The surface this nanobody covered on its target, a cytidylyltransferase from Pseudomonadota, was a largely hydrophobic helix face and the loop that follows it, with exposed backbone and a lysine on one side and an aspartate on the other.

Target sequence: MSEGVVIVKVIIPARGGSKGVPGKNIKKLNGVPLLAYPIISAHMTKGITEVFVSTDDEEIKEVALNHDAQVIDRPSEFAQDHSLDIDVMRHAVEYLNDYDDIVQLRATTPMVKPHVLDDVIEYFLIHKGCTSLRSAHESPETAYKSFKLNEIYWGGLFDGQMEDAYDDYYNLPRQLLPKTYNPNGYVDIIRPKHFMSNDNLHGDKMLAYVTPYAHEVDTLDDFKILEAINDNNRA

Starting nanobody: QVQLQESGGGLVQPGGSLRLSCAASGFIIDDAYHRWYRQAPGEEREFVAFINQRSDSTNYADSVKGRFTISRDNGKNTLYLQMNSLKPEDTAVYFCVAYFEDASSSWGQGTQVTVSS

A model of the two together, with the target as the first chain:
Amino acid sequence: MSEGVVIVKVIIPARGGSKGVPGKNIKKLNGVPLLAYPIISAHMTKGITEVFVSTDDEEIKEVALNHDAQVIDRPSEFAQDHSLDIDVMRHAVEYLNDYDDIVQLRATTPMVKPHVLDDVIEYFLIHKGCTSLRSAHESPETAYKSFKLNEIYWGGLFDGQMEDAYDDYYNLPRQLLPKTYNPNGYVDIIRPKHFMSNDNLHGDKMLAYVTPYAHEVDTLDDFKILEAINDNNRA
Amino acid sequence: QVQLQESGGGLVQPGGSLRLSCAASGFIIDDAYHRWYRQAPGEEREFVAFINQRSDSTNYADSVKGRFTISRDNGKNTLYLQMNSLKPEDTAVYFCVAYFEDASSSWGQGTQVTVSS
């Protein structure tokens, strides 16, 4: 029986500078710092035995330690507005000297369920040929009906790509269009074997995992929405 | 108030057994996810065992797999760690912890286990 076997560590990147909400990663949601939610969910996940927070910020470090996570001290050069996720993860691999696969969680998708994380890990372990796994939920509004702005005129995102060159596709009923999915940061699994030697984090065989809709925290309104949802679930 | 209290630690010879208890108060033990951790002097805290809220999923550190068993008795509201075939490297303070879906946690005070001839 292969219980609790292979992917044992989570890395949660959380830098101090937030563009939208100042101090977002430590701002409280229902009295709990935002960052604490994925940390505690990881502790409730069978397949995860180590939880790390990669941060440059002393307040974030304090929150991580108070919630039983270990800290990867991130140099400021990898904590800038222009810093790339791949550089953050390469630093973490070298800091830990550990090249095993990584489960990545995000404070901005705080409502992750431990059972889902366990299922994702098991699914990843079965599919050994992938370069990564990325979660996504079905798009609430199909991408096939979205426009881009070309000066003063709308254009469709899929112009010229539809079967039989049909150019009125964005007026089709939704059930006649392919489903689209939004990557949501619920969980990623990434391979140091891939991204330490290639210039892309996820590679070209991104194993798909569909989750229920995942609320992302980008604005103060998102905090209010999630608090209302959590209050209803406790009632 | 949520509280956990460990007991059952002590001095034991190599190859011996101990059963640690973690009595819960202020909550129903099957509302939480539980772990045992241990910490030797000068060492970082180390994962030992995990049990989910339904008791249908467990996990163990490789160093204790096959020797330790986590369990609980809902009627006594108590979590257990059965420790068999003890080795000197199992010497540590053992902590139980409860993690809750509201992102809170509660730790016990710890119980000392010493494996020495």

Nothing here was measured: the structures and the effects on binding are a prediction model's presumably sensible guesses. Numbering runs sequentially along each chain rather than by an antibody scheme.

At the start, Tyr99 in the binder's CDR3 lay against target Ile40, His43 and Met44 and hydrogen-bonded to target Asp68, as did framework Trp107. Binder Arg35 hydrogen-bonded to the target backbone at His43, Thr45 and Ile48, while CDR2 covered the stretch from Met44 to Lys46. Each trial mutated the binder and was compared with the reference, meaning the best design up to that point.

Trial 1 was Phe50Ala/Thr58Ser, and computed binding went down sharply. In CDR2, Phe50 had covered target Met44, Thr45 and Lys46, whereas Thr58 only grazed Lys46. The variant could not be placed reliably on the target. Removal of the large ring is the likelier cause, though the mutations were not separated.

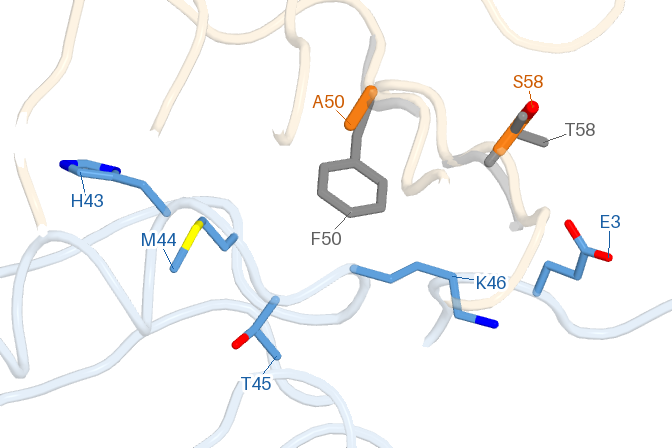
Phe50Ala/Thr58Ser overlaid on the reference pose, with old side chains in gray, new ones in orange, and target Glu3, His43, Met44, Thr45 and Lys46 in blue. Only one of the repeated predictions is pictured each time, with dashes for its possible hydrogen bonds; the discussion ignores those that don't recur across predictions.

In trial 2, Tyr33Phe/Tyr99Trp underperformed badly in silico. Tyr33 in CDR1 had rested on target Met44, which Tyr99 also touched. Both replacements stayed aromatic, yet no dependable binding mode emerged. Tryptophan is bulkier and lacks the hydroxyl that presumably reached target Asp68, but the change at 33 may also have contributed.

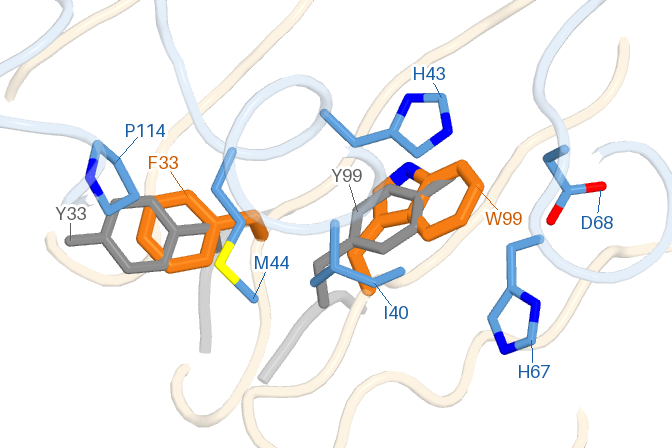
Tyr33Phe/Tyr99Trp with target Ile40, His43, Met44 and Asp68.

Trial 3, Asn59Leu/Tyr99Ser, sent computed binding far down. Asn59 in CDR2 had hydrogen-bonded to the backbone of target Lys46, which a leucine side chain cannot do, and serine is much too short to replace Tyr99 across the helix. With the variant's placement uncertain, either loss could have been responsible.

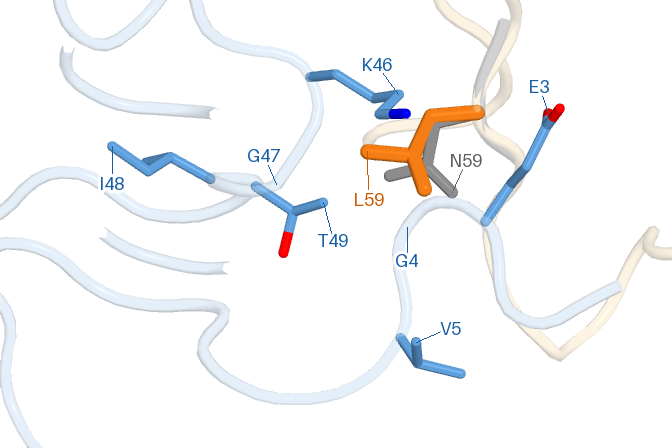
Asn59Leu overlaid on the reference pose near target Lys46, Gly47, Ile48 and Thr49.

Phe50His, alone in trial 4, underperformed in silico. Histidine still touched target Met44 and Lys46 but gave up Thr45, and binder Tyr99 lost its hydrogen bond to target Asp68. The smaller, more polar ring probably filled this patch less well, with effects that reached across the interface.

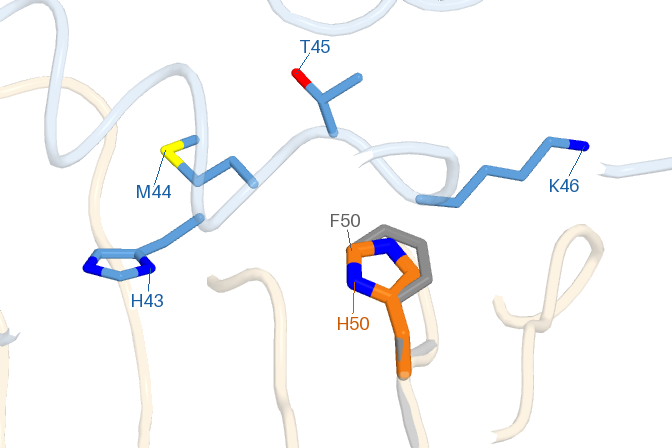
Phe50His beside target His43, Met44, Thr45 and Lys46.

With Asn59Pro/Ser104Asp in trial 5, computed binding dropped steeply. No trustworthy complex was predicted, so the explanation is inference. Proline cannot donate Asn59's hydrogen bond to the target Lys46 backbone, and it constrains the binder's own chain. Aspartate also put a charge where Ser104 in CDR3 had brushed the target's hydrophobic Ile40.

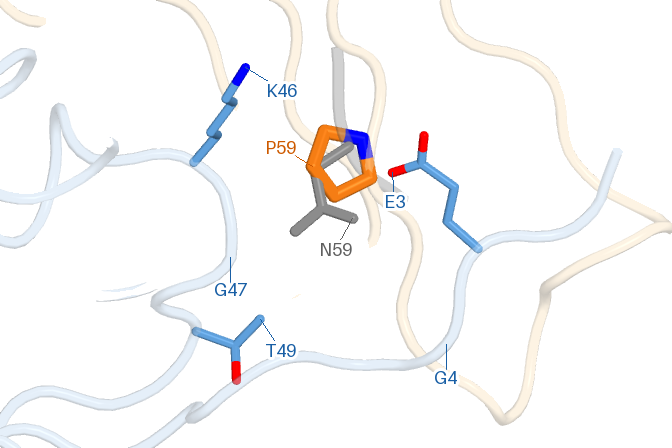
Asn59Pro with target Glu3, Gly4, Lys46, Gly47 and Thr49.

Trial 6 introduced Asp102Thr, and computed binding went up, making this the new reference. At the rim, this CDR3 aspartate had skimmed target Val32 and Tyr37, and threonine just as lightly touched Val32 and Arg234. Binder Arg45 actually lost its salt bridge to target Asp68. A neutral residue may suit that partly hydrophobic edge, but the contacts do not clearly explain the gain.

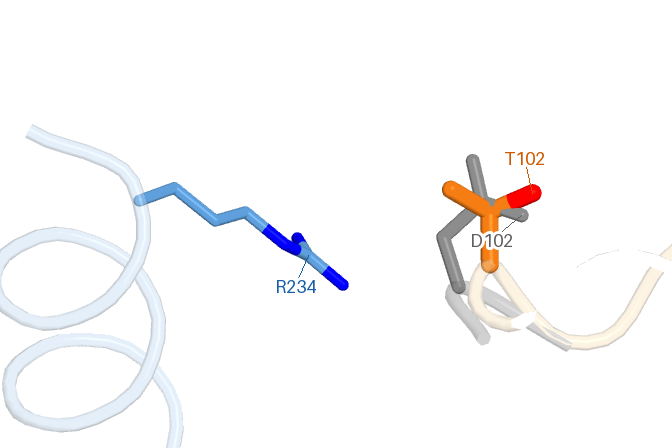
Asp102Thr and target Arg234.

Trial 7, Glu101Tyr/Ser104Phe, underperformed the new reference by a wide margin in silico. Binder Glu101 had leaned on target Met44, and Ser104 had made glancing contact with Ile40. The variant had no well-defined position on the target. The added rings may have crowded the helix or reshaped CDR3.

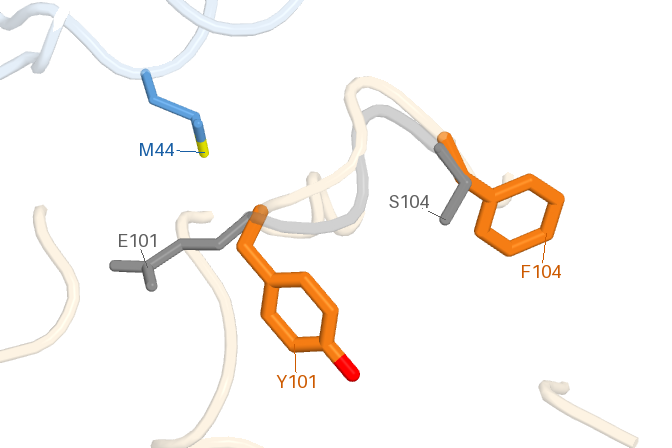
Glu101Tyr/Ser104Phe overlaid on the reference pose, with target Met44.

Ser105Thr in trial 8 lowered computed binding. This CDR3 serine had sat just within reach of target Asp68. Threonine kept that faint contact and added a similar one to Ile40, but binder Tyr99 no longer hydrogen-bonded to Asp68. The extra methyl group, branching close to the backbone, may have disturbed the geometry around the aspartate.

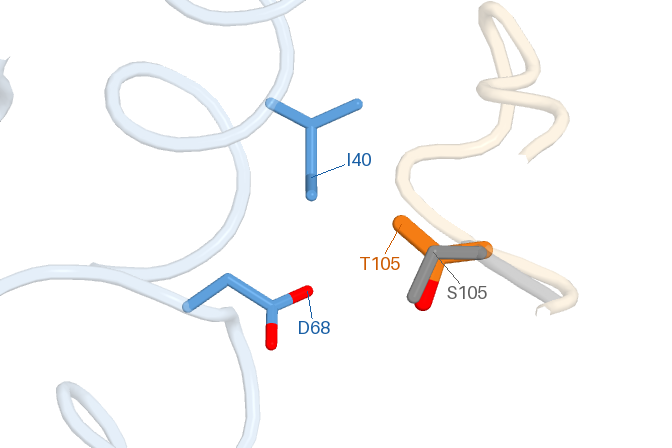
Ser105Thr near target Ile40 and Asp68.

In trial 9, Tyr99Asn took computed binding down a long way and left no credible docked arrangement. Because it was a single mutation, it showed that position 99 mattered in its own right. Asparagine can donate hydrogen bonds, but it probably lacked the reach and surface to cover target Ile40, His43 and Met44 while engaging Asp68.

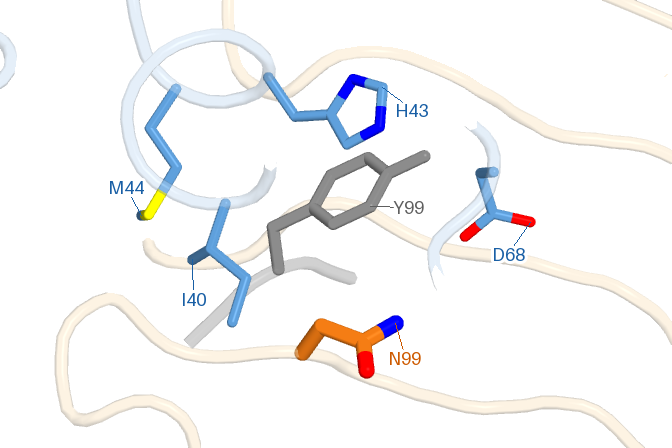
Tyr99Asn with target Ile40, His43, Met44 and Asp68.

Trial 10 combined Tyr33Pro/Tyr99Gln and underperformed severely in silico. Both binder rings had lain on target Met44, and the prediction was too uncertain to show what replaced them. Glutamine is longer than asparagine but still offers no aromatic face, and proline may additionally have distorted CDR1.

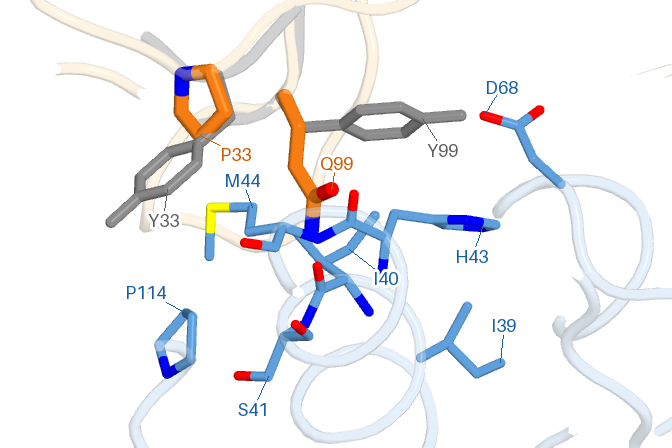
Tyr33Pro/Tyr99Gln overlaid on the reference pose near target Ile40, His43, Met44, Asp68 and Pro114.

Ser57Asp/Ser105Asn, in trial 11, outperformed the reference in silico, and both mutations were carried forward. Each serine had made only marginal contact. Asp57 in CDR2 now lay against target Lys46 and formed a salt bridge with it, although it also approached the like charge of target Asp118. Binder Asn105 settled on target Ile40 and hydrogen-bonded to Asp68 and the Asn66 backbone. Its amide apparently reached partners that serine and threonine could not, but the gain cannot be assigned to either mutation alone.

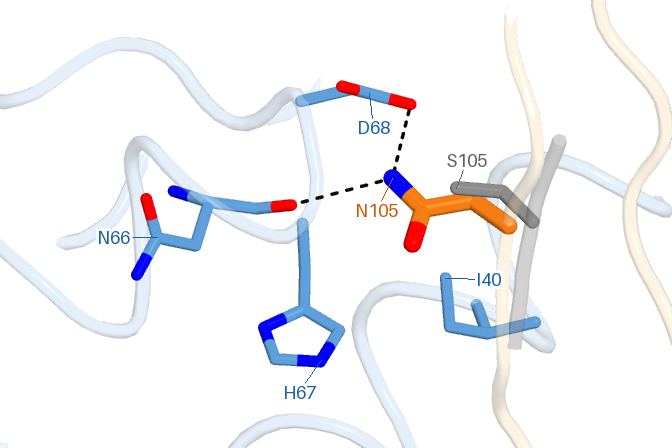
Ser105Asn with target Ile40, Asn66, His67 and Asp68.

Trial 12 was Tyr33Leu/Thr58Glu, and computed binding fell. Leucine still contacted target Met44, and glutamate, like threonine, hardly engaged target Lys46 despite its opposite charge. Binder Glu101 lost contact with Met44, though that need not have been the cause. Leucine may have matched the methionine less well than a ring did, but the contacts leave this unresolved.

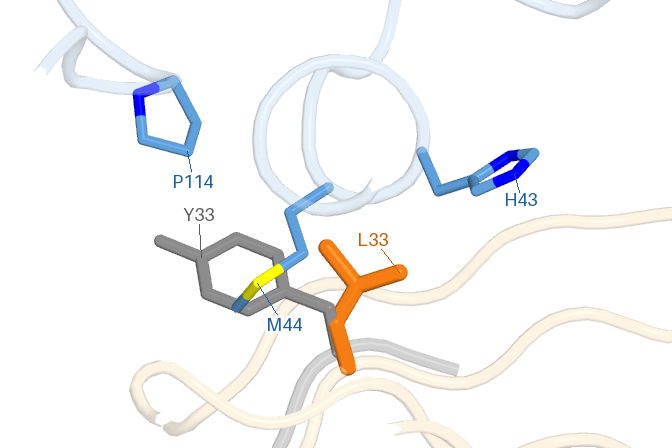
Tyr33Leu beside target His43, Met44 and Pro114.

In trial 13, Val97Met/Tyr99Gln produced a large fall in computed binding. Val97, at the base of CDR3, had only grazed target Asp68, and the variant could not be positioned with any certainty. Given the Tyr99Asn result, losing the tyrosine is a plausible explanation, although the longer methionine may have added strain.

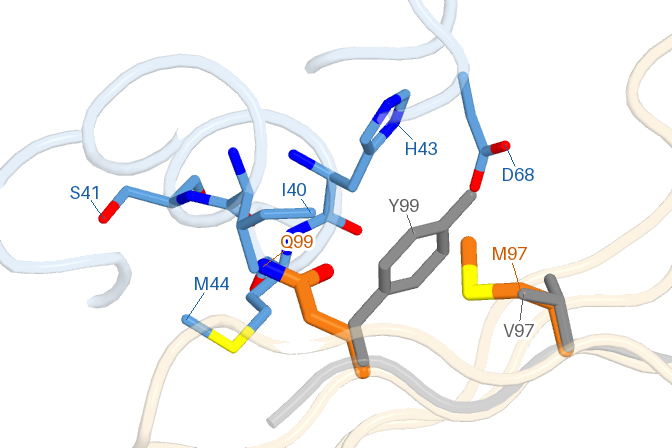
Val97Met/Tyr99Gln overlaid on the reference pose, with target Ile40, Ser41, His43, Met44 and Asp68.

Trial 14, Asn52Ser/Ser104Thr, raised computed binding and became the reference. Position 52 in CDR2 had no consistent target contact before or after, while Thr104 added a light touch on target Val32 to the one on Ile40. Binder Asp57 was no longer close to target Asp118, and binder Glu101 came away from target Met44. Reduced charge repulsion might have helped, but these small shifts explain the result only weakly.

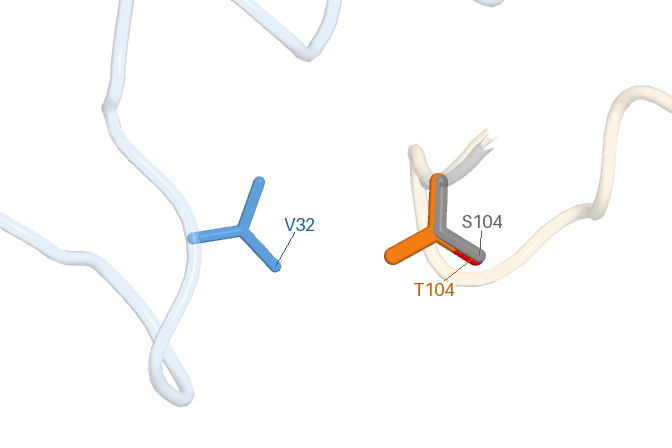
Ser104Thr and target Val32.

Phe50Leu underperformed in silico in trial 15. Leucine kept contact with target Lys46 but lost Met44 and Thr45. Binder Tyr33 gained contact with target His43 and a hydrogen bond to the Lys46 backbone, which evidently did not compensate. Together with the histidine result, this suggests that the site needed both phenylalanine's breadth and its nonpolar character.

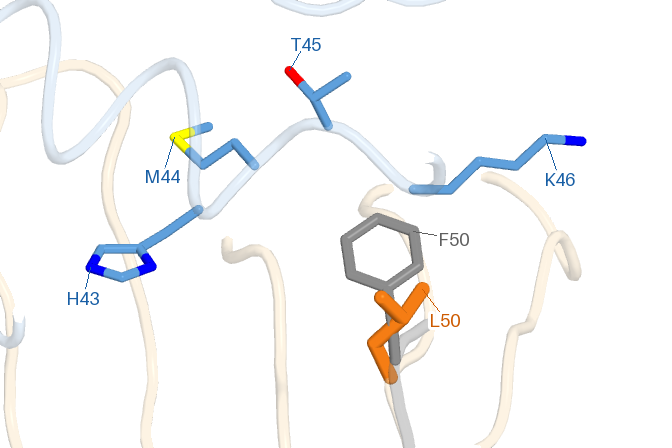
Phe50Leu with target His43, Met44, Thr45 and Lys46.

With Tyr33Glu/Tyr99Val in trial 16, computed binding went down heavily, and no reliable complex was obtained. Glutamate put a charge where a ring had met target Met44. Valine, though hydrophobic, is short and has no side-chain donor for target Asp68. Either change could have undermined the hold on the helix.

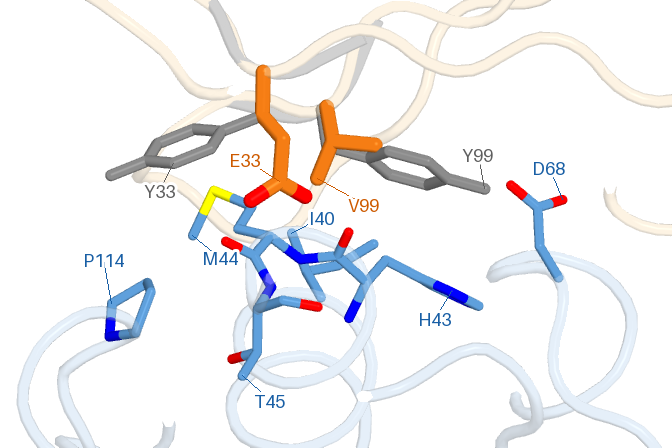
Tyr33Glu/Tyr99Val overlaid on the reference pose near target Ile40, His43, Met44 and Asp68.

Trial 17, Asn59Tyr, left computed binding essentially unchanged, and the reference kept its asparagine. Tyrosine gave up the hydrogen bond to the target Lys46 backbone but spread over Lys46, Gly47 and Thr49. The wider contact seems to have roughly repaid the lost bond.

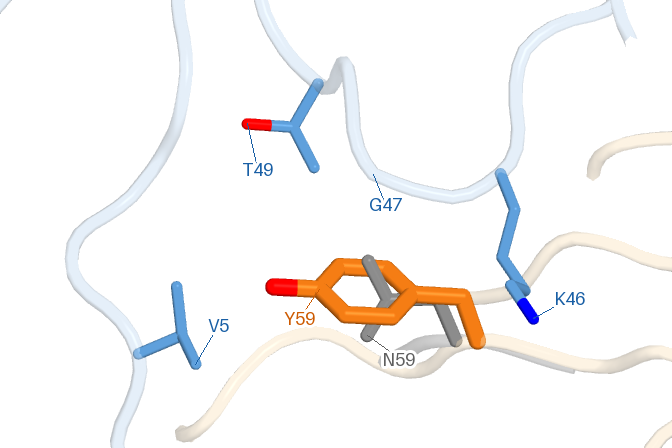
Asn59Tyr with target Val5, Lys46, Gly47 and Thr49.

The best design overall came from trial 14. It carried Asn52Ser/Ser57Asp/Asp102Thr/Ser104Thr/Ser105Asn, had a confidently predicted interface, and far outperformed the starting nanobody in silico.

Final sequence: QVQLQESGGGLVQPGGSLRLSCAASGFIIDDAYHRWYRQAPGEEREFVAFISQRSDDTNYADSVKGRFTISRDNGKNTLYLQMNSLKPEDTAVYFCVAYFETATNSWGQGTQVTVSS

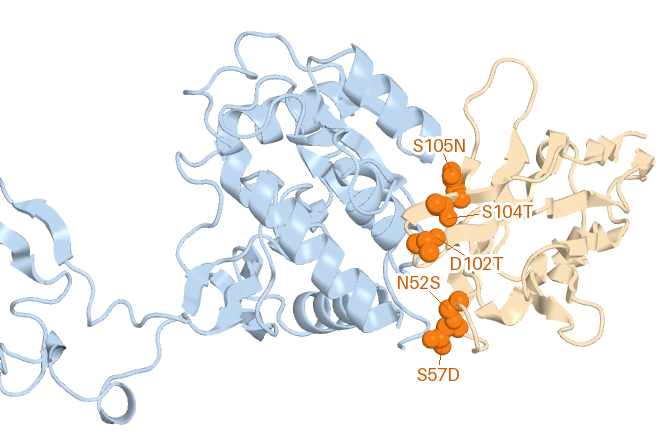
The whole final complex, with the target in pale blue, the binder in pale orange, and side chains that differ from the start as orange spheres.

For this target, the predictions favored keeping an aromatic core and refining its edges. Binder position 99 called for tyrosine, whose ring covered target Ile40, His43 and Met44 while it hydrogen-bonded to Asp68. Position 50 did best with phenylalanine over target Met44 to Lys46. Tyr33 also stayed, although it was never mutated alone. Binder Arg35 on the target backbone, Phe47 on Thr49, Ala103 on Tyr37 and Ile40, and Trp107 on Asp68 completed the core but were not tested.

Around that core, the predictions favored modest polar side chains. Asn105, bonding to target Asn66 and Asp68, arrived together with Asp57 beside target Lys46, although the final model retained that lysine contact without the salt bridge. Threonine was preferred to aspartate at binder position 102, Thr104 succeeded in combination with Ser52, and position 59 accepted either asparagine or tyrosine. The predictions argued against replacing Tyr99, even with another ring in the one pairing tried, and against shrinking Phe50 or putting threonine at 105. On the weaker evidence of paired mutations, they also disfavored prolines at contact positions and extra bulky aromatics in CDR3.